Mutating a minibinder against a thioredoxin domain-containing protein

The target was a thioredoxin domain-containing protein from Pseudomonadota, with the sequence: MATLKTPITTSDHVRGQESAPITFVEYGDYECPHCALAHPTVDRVQLHFGRRMRFVFRHFPLTEIHPHAGIAAESAEFAGAMGPFWDMHDALFANQSSLSLPTIFVIAEQLGLSEIALRDALETGQYRNKVRSDFMGGLRSGVNGTPTFFINGVRHDGGYDYASLVAGIQMRLAADTSA

The starting design was a minibinder of 64 residues: RTPRAAAVEKLAPKGVVEVEELPRKNTPEGYPQRYRIRVADGSTYLAHVFDDDGELRVLPILLT

Modelled complex:
């Protein structure tokens, strides 16, 4: 049973209520087709559980096979530092089929972010260490592909369709209340 | 062969028929050494080899 080795910290991007009984972590890659397919399902799951869940997204770019995954992850970190992490996160998945540096700059401009500042951040690698830290933590935690989900620190080994994710989360909620 | 190559052969999925060390110049700085693995059934994996508290670990990711 694989368990998360890297606790949630203030450097993580969290959506939902901080005190939620369920912490739902995704390790993902903005250029991974499976991650893009899972994205609307994750939104449905989060809507279903509401205040009972907080969602955390961590980077796991597979740069050997996805040439833009690294710069997409760094761009999301840039947006997060400026404020709109989740808007960039959603837009990167929405534009996956045309993901490229020009497309990322267009997305940034649409979010009110400076293209010049983003270009500088990518060239200097300002956020590269954060992305690498997520990746290494994923490796240590047993991430074996993208997307990989952890529910309250335990890797979800079922499917990432809506029913499978809801069932996995409900199982963890029931286990916690019966302990 | 190197200790990392031996670790890949020992700890990778069973049925390994080929192990190729990928060039370091293509690996982002600070990321672990990567290997391409082919197994007898034709599947290929991207394997990362890293040191976890003094123990070599191999984490294969299925490519095909």
């Amino acid at each position: 049973m694989a368990t998360l080795k890297t606790p949630i910290t203030t450097s993580d991007h969290v959506r939902g209520q901080e005190s939620a009984p369920i912490t739902f972590v995704e390790y993902g890659d903005y250029e991974c087709p499976h991650c893009a397919l899972a994205h609307p399902t994750v939104d449905r799951v989060q809507l279903h559980f509401g205040r009972r869940m907080r969602f955390v997204f961590r980077h796991f770019p597979l740069t050997e096979i996805h040439p833009h995954a690294g710069i997409a992850a760094e761009s999301a970190e840039f947006a997060g530092a400026m404020g709109p992490f989740w808007d960039m996160h959603d837009a990167l998945f929405a534009n996956q089929s045309s993901l490229s540096l020009p497309t990322i700059f267009v997305i940034a401009e649409q979010l009110g972010l400076s293209e010049i500042a983003l270009r500088d951040a990518l060239e200097t690698g300002q956020y590269r260490n954060k992305v690498r830290s997520d990746f290494m933590g994923g490796l240590r935690s047993g991430v074996n592909g993208t997307p990989t989900f952890f529910i309250n620190g335990v890797r979800h080994d079922g499917g990432y369709d809506y029913a499978s994710l809801v069932a996995g989360i409900q199982m963890r909620l029931a286990a916690d209340t019966s302990a | 062969r190197t200790p990392r190559a031996a670790a890949v052969e020992k700890l990778a999925p069973k049925g390994v028929v080929e192990v190729e060390e990928l060039p370091r110049k293509n690996t982002p700085e600070g990321y672990p050494q990567r290997y391409r693995i082919r197994v007898a059934d034709g599947s290929t994996y991207l394997a990362h080899v890293f040191d976890d508290d003094g123990e070599l670990r191999v984490l294969p990711i299925l490519l095909t």

The site on the target combined a helix with neighbouring loops. The helix presented hydrophobic F135, M136 and L139 between two arginines, R132 and R140. One loop, F60 to I65, carried the acidic E64, and another ran from G142 to G145.

All structures and effects on binding described here were computed, and none was measured. Each round compared a variant with the incumbent, the best design up to that point. The first incumbent was the starting design, which could not be placed reliably on the target.

In round 1, the E29→N variant was predicted to be a weaker binder than the incumbent. The mutation replaced a negative charge in a binder loop with a shorter, neutral amide. Neither design had a dependable pose, so no contact could explain the loss.

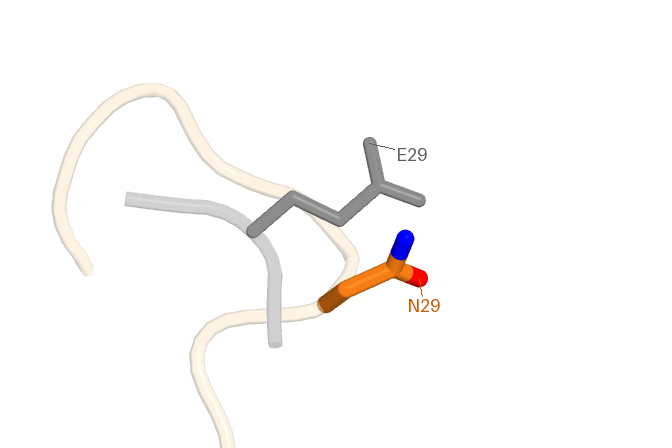
E29→N, with the old binder laid onto the new pose, the old side chain gray and the new one orange; target residues, otherwise blue, are too distant to be drawn. Here and below, any dashes link polar atoms that lie close in one sampled model; the text goes by what most predictions agree on, which may be fewer bonds.

Round 2 combined L22→I + P28→N + Y31→R, which on this prediction made binding weaker. Two mutations altered binder loops, one removing a rigid proline, and the third exchanged an aromatic ring in strand 3 for a positive charge. The pose stayed uncertain, and the three effects could not be separated.

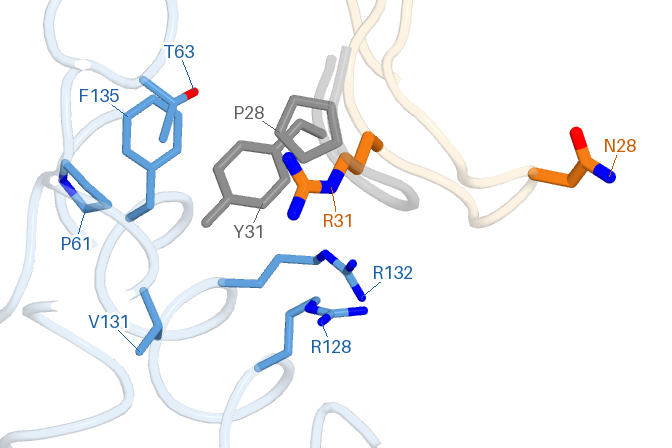
Y31→R and P28→N, with target residues including P61, T63, R132 and F135.

Round 3 examined I61→S, and the computed result was a loss relative to the incumbent. A branched hydrocarbon in strand 5 gave way to a small hydroxyl side chain. Serine offers less nonpolar surface and generally favors strands less, either of which may have mattered, but there was no settled interface to confirm it.

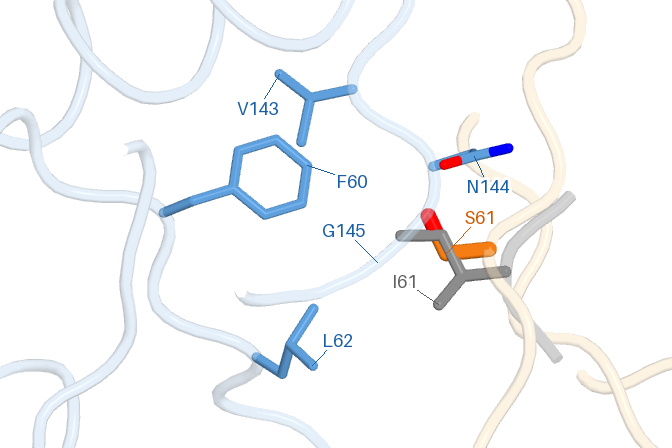
I61→S, with target residues F60, L62, V143, N144 and G145.

Given E29→D in round 4, the variant was expected to roughly equal the incumbent in binding. The loop kept its charge on a side chain one carbon shorter, and the binder's placement remained unresolved. A tie did not displace the incumbent.

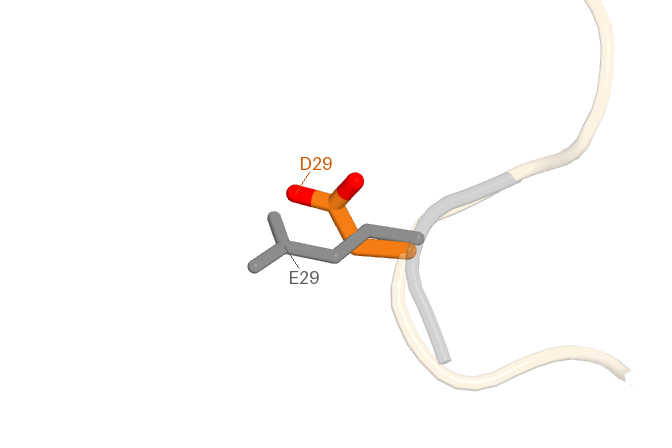
E29→D, with no target residue near enough to be drawn.

In round 5, E29→W + R34→T + L46→H was set against the incumbent, and its modelled binding was judged worse. The loop gained a bulky ring, strand 3 lost a positive charge and strand 4 became more polar. With no trustworthy pose, the cause stayed open.

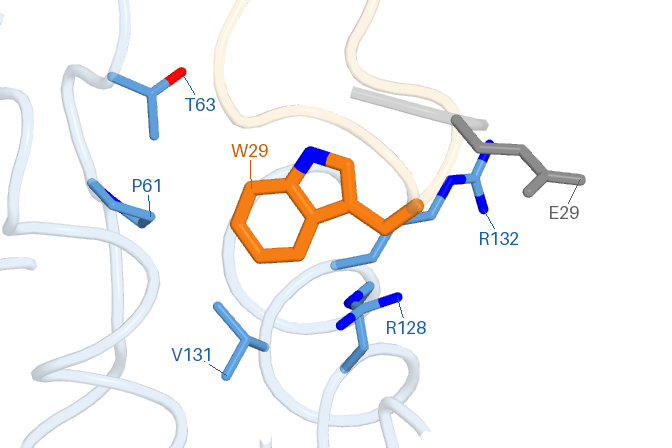
E29→W, with target residues P61, T63, R128, V131 and R132.

With R34→K in place in round 6, the binder was predicted to underperform the incumbent. Lysine preserved the charge in strand 3, which suggested that arginine's reach or its several hydrogen-bond donors mattered. No contacts could be assigned to test that reading.

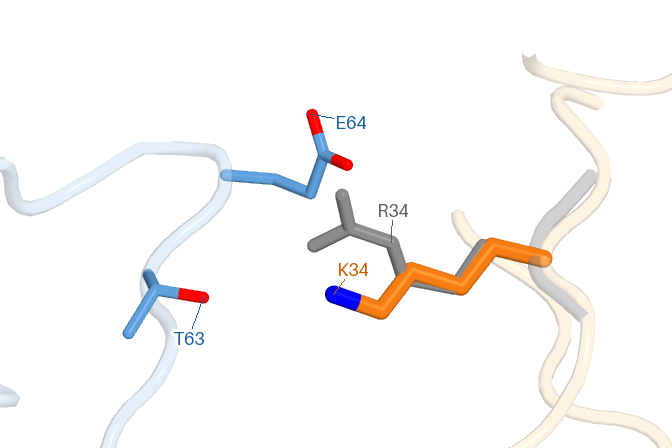
R34→K, with target residues T63 and E64.

The L63→N variant of round 7 was computed to be about as good a binder as the incumbent. Exchanging a hydrophobic side chain for an amide near the binder's C-terminus left the pose undefined, and the mutation was dropped.

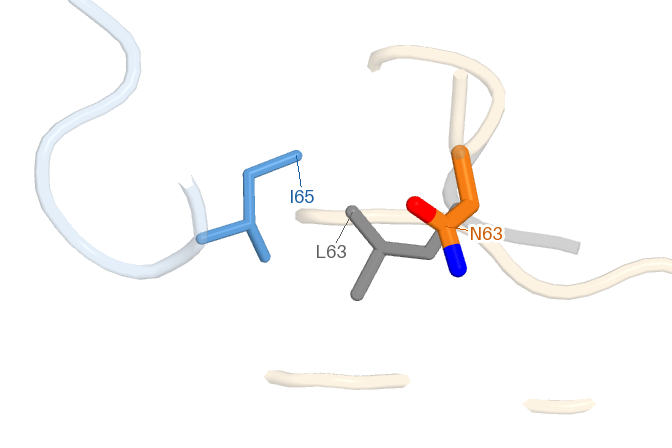
L63→N, with target residue I65.

Round 8 tried E29→V, which on this prediction left binding much the same, again without a reliable pose. Valine and aspartate were both tolerated at this loop position while asparagine was not, so charge alone did not account for the pattern. The starting design remained the incumbent.

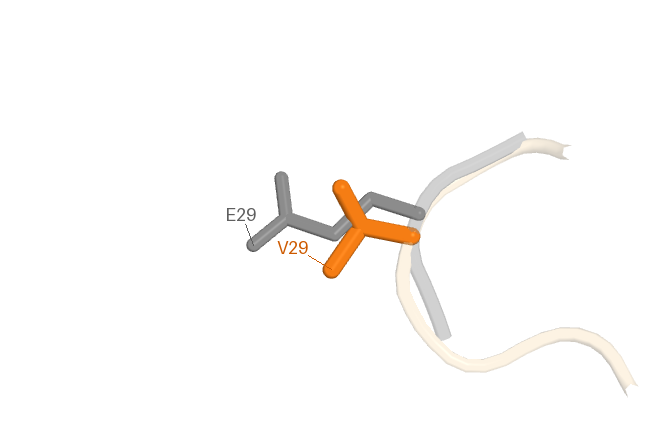
E29→V, with no target residue within drawing distance.

Round 9 examined L59→Q, and the predicted result was a large gain over the incumbent. The binder now took a well-defined pose, in which Q59 on strand 5 lay against target L139, G142 and V143 and formed a hydrogen bond to the backbone of V143. Glutamine is close to leucine in size, but its amide can pair with exposed main-chain groups, as a hydrocarbon cannot. That directional bond probably helped fix the binder where the target's helix gives way to a loop. This variant became the incumbent.

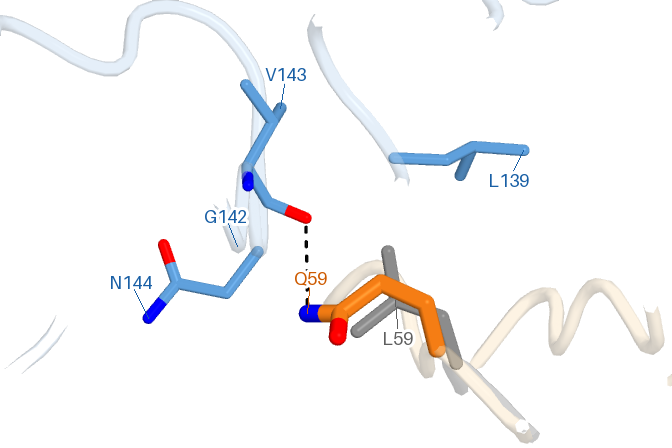
L59→Q, with target residues L139, G142, V143 and N144.

Given F50→W in round 10, the variant was expected to bind about as well as the new incumbent. Either ring, projecting from strand 4, rested on target M136, L139 and R140. The larger indole reached no additional partner, and binder D52 and R57 lost their contacts with target R140. Phenylalanine appeared sufficient for this patch and was retained.

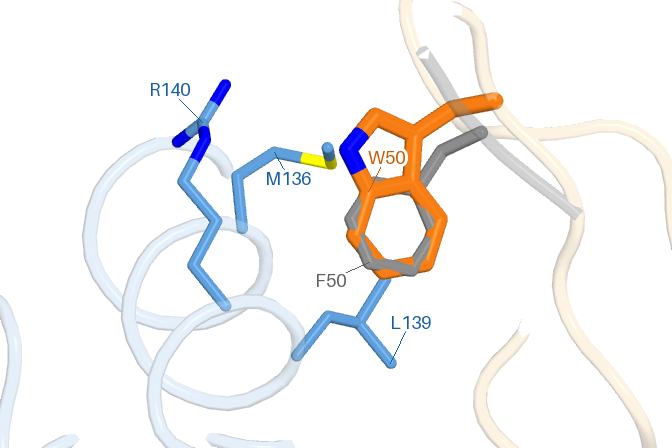
F50→W, with target residues M136, L139 and R140.

In round 11, H48→F was compared with the incumbent, and its modelled binding was judged better. The histidine in strand 4 had touched target F135 and L139; phenylalanine kept both and also reached target E64. A wholly nonpolar ring plausibly suited the two hydrophobic residues better than a polar imidazole did.

Nearby, binder Y31 gained a hydrogen bond to target E64, and the backbone of binder E29 gained one to target R132. The bond from binder R34 to target T63 disappeared, along with some packing by binder Y31 and P32. F48 was carried forward with Q59.

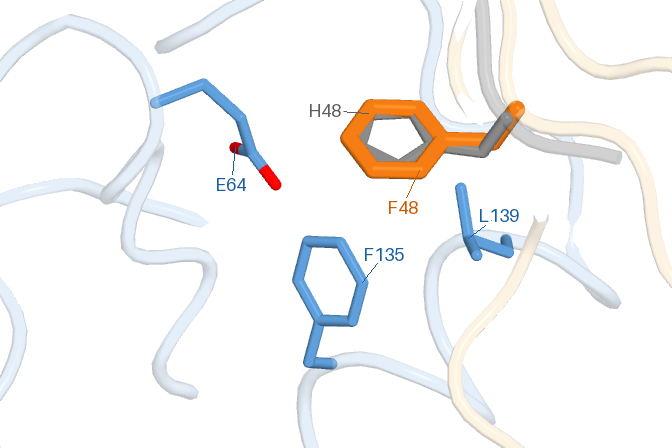
H48→F, with target residues E64, F135 and L139.

With N26→D + P32→I + R57→Q in place in round 12, the binder was predicted to roughly match the incumbent. Proline in strand 3 had touched only target M136, whereas isoleucine spanned F135, M136 and L139. The backbone of binder D26, in strand 2, bonded to target R132. In strand 5, however, glutamine gave up the packing and backbone hydrogen bond that arginine had made with target R140. Gains and losses may have cancelled, and the set was not kept.

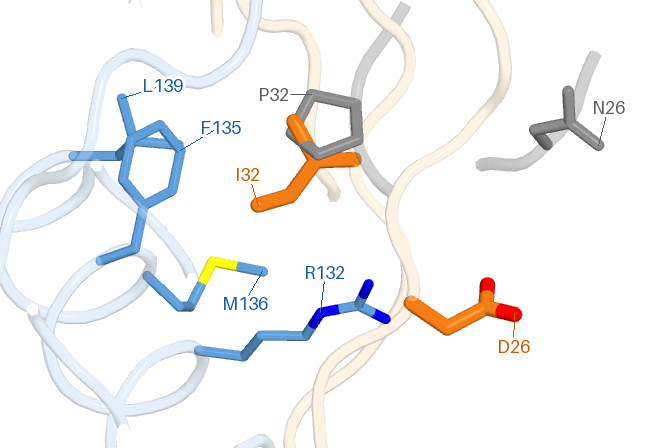
P32→I and N26→D, with target residues R132, F135, M136 and L139.

The Q33→D variant of round 13 was a weaker predicted binder than the incumbent. Neither side chain at this strand 3 position engaged the target consistently. Binder Y31 lost its hydrogen bond to target E64, while binder Y31, P32 and F48 each gained some packing. These shifts offered no clear explanation, and the effect was presumably indirect.

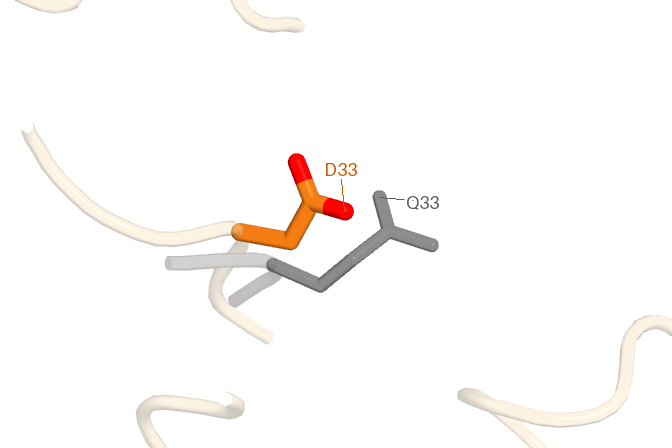
Q33→D, with no target residue close enough to appear.

Round 14 introduced R57→Y, which on this prediction made binding far weaker. The arginine had lain along target R140 and hydrogen-bonded to its backbone, but tyrosine found no lasting contact. Binder Y31 and F48 also lost touch with target E64. A rigid ring probably could not reproduce the reach of a long, flexible donor. Glutamine had forfeited the same R140 contacts in round 12 without a net penalty, perhaps because its companion mutations compensated.

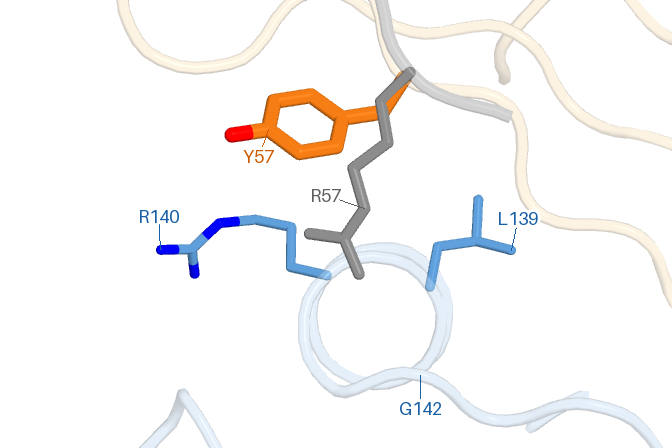
R57→Y, with target residues L139, R140 and G142.

Round 15 examined Y31→E, and the computed result was a loss against the incumbent. The tyrosine in strand 3 had leaned on target F135 and bonded to target E64. Glutamate instead formed a salt bridge with target R132, which lost its hydrogen bond to the backbone of binder E29. Charged groups pay to shed water when they pair, and the new bridge apparently did not repay the contacts surrendered.

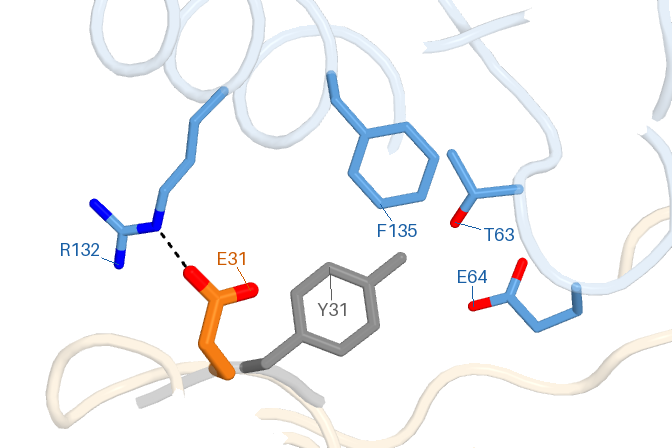
Y31→E, with target residues T63, E64, R132 and F135.

Given R1→M + P32→I + Q33→D in round 16, the variant was expected to surpass the incumbent in binding. Binder positions 1 and 33 had no persistent target contact before or after. Isoleucine again extended position 32 from target M136 alone to F135, M136 and L139. In strand 2, the backbone of binder N26 bonded to target R132, and binder T27 settled against target R132 and M136. The hydrogen bonds from binder E29 to target R132 and from binder Y31 to target E64 were lost, so neither seemed indispensable.

Fuller hydrophobic coverage of the helix was a plausible source of the gain, especially as Q33→D alone had been unfavorable. However, P32→I was never tested by itself and could not be given the credit. All three mutations passed into the new incumbent.

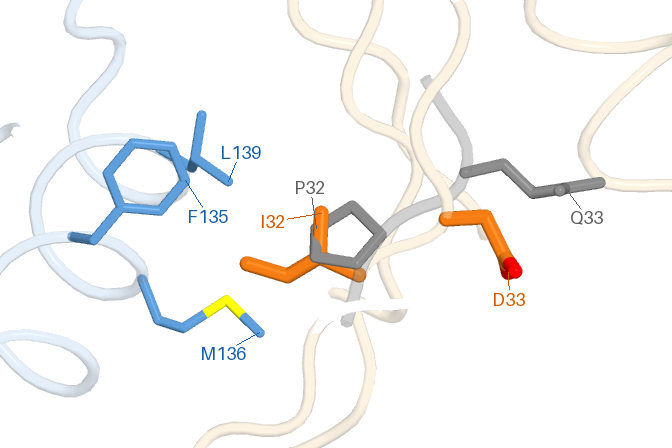
P32→I and Q33→D, with target residues F135, M136 and L139.

In round 17, T27→V was weighed against that incumbent, and its modelled binding was judged about equivalent. Valine has threonine's branched shape, with a methyl in place of the hydroxyl. It stayed against target R132 but let go of target M136, which binder E29 picked up. The hydroxyl seemed to contribute little, and the incumbent stood.

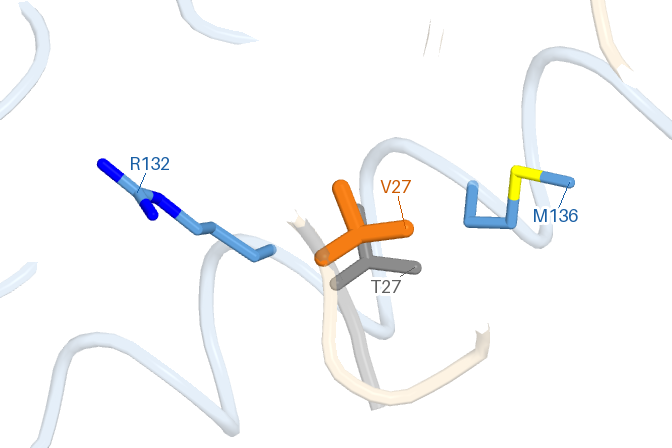
T27→V, with target residues R132 and M136.

With F48→I in place in round 18, the binder was predicted to underperform the incumbent. Phenylalanine had by now bridged target L62 and E64 in the loop and F135 and L139 in the helix. Isoleucine held only the helix pair, and the salt bridge from binder K25 to target E64 was lost as well. New polar contacts with target R140 and N144 did not make up the difference. Since histidine and isoleucine both fared worse than phenylalanine, the position seemed to need a nonpolar surface together with the span of a ring.

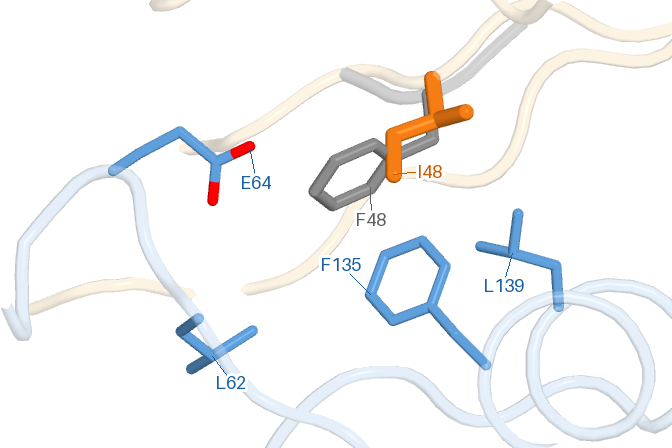
F48→I, with target residues L62, E64, F135 and L139.

The best design overall was the incumbent from round 16, carrying R1→M + P32→I + Q33→D + H48→F + L59→Q. It had a confidently modelled interface and was predicted to bind far better than the starting design. Its sequence was: MTPRAAAVEKLAPKGVVEVEELPRKNTPEGYIDRYRIRVADGSTYLAFVFDDDGELRVQPILLT

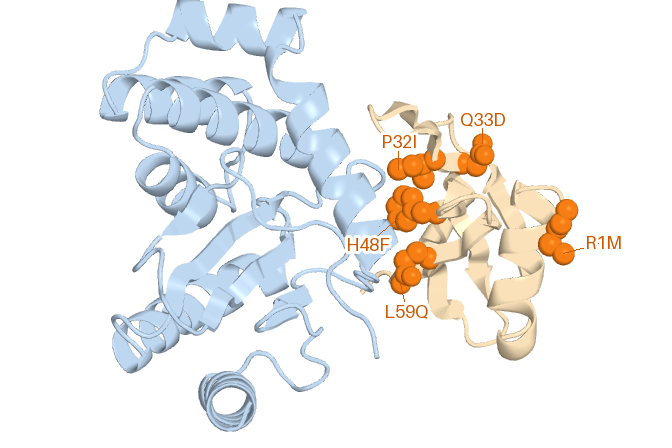
The whole final complex, with the target pale blue, the binder pale orange and the side chains that differ from the start as orange spheres.

Against this target, the predictions favored a binder that covered the helix residues F135, M136 and L139 with nonpolar side chains. Phenylalanine at binder position 48 linked that patch to the adjacent loop, and phenylalanine at 50 served as well as tryptophan. Isoleucine at 32 extended the cover, although its support came only from combined mutations.

Around that core, the predictions favored long polar side chains able to reach the target's backbone: glutamine at binder position 59 for target V143, and arginine at 57 for target L139 and R140. In the final model, complementary charges lined the rim, with binder K25 and R34 paired with target E64, and binder D52 and D53 with target R140. The choices to avoid in the binder, on this computed evidence, were leucine at 59, histidine or isoleucine at 48, tyrosine at 57, and a glutamate at 31 that traded aromatic packing for a salt bridge.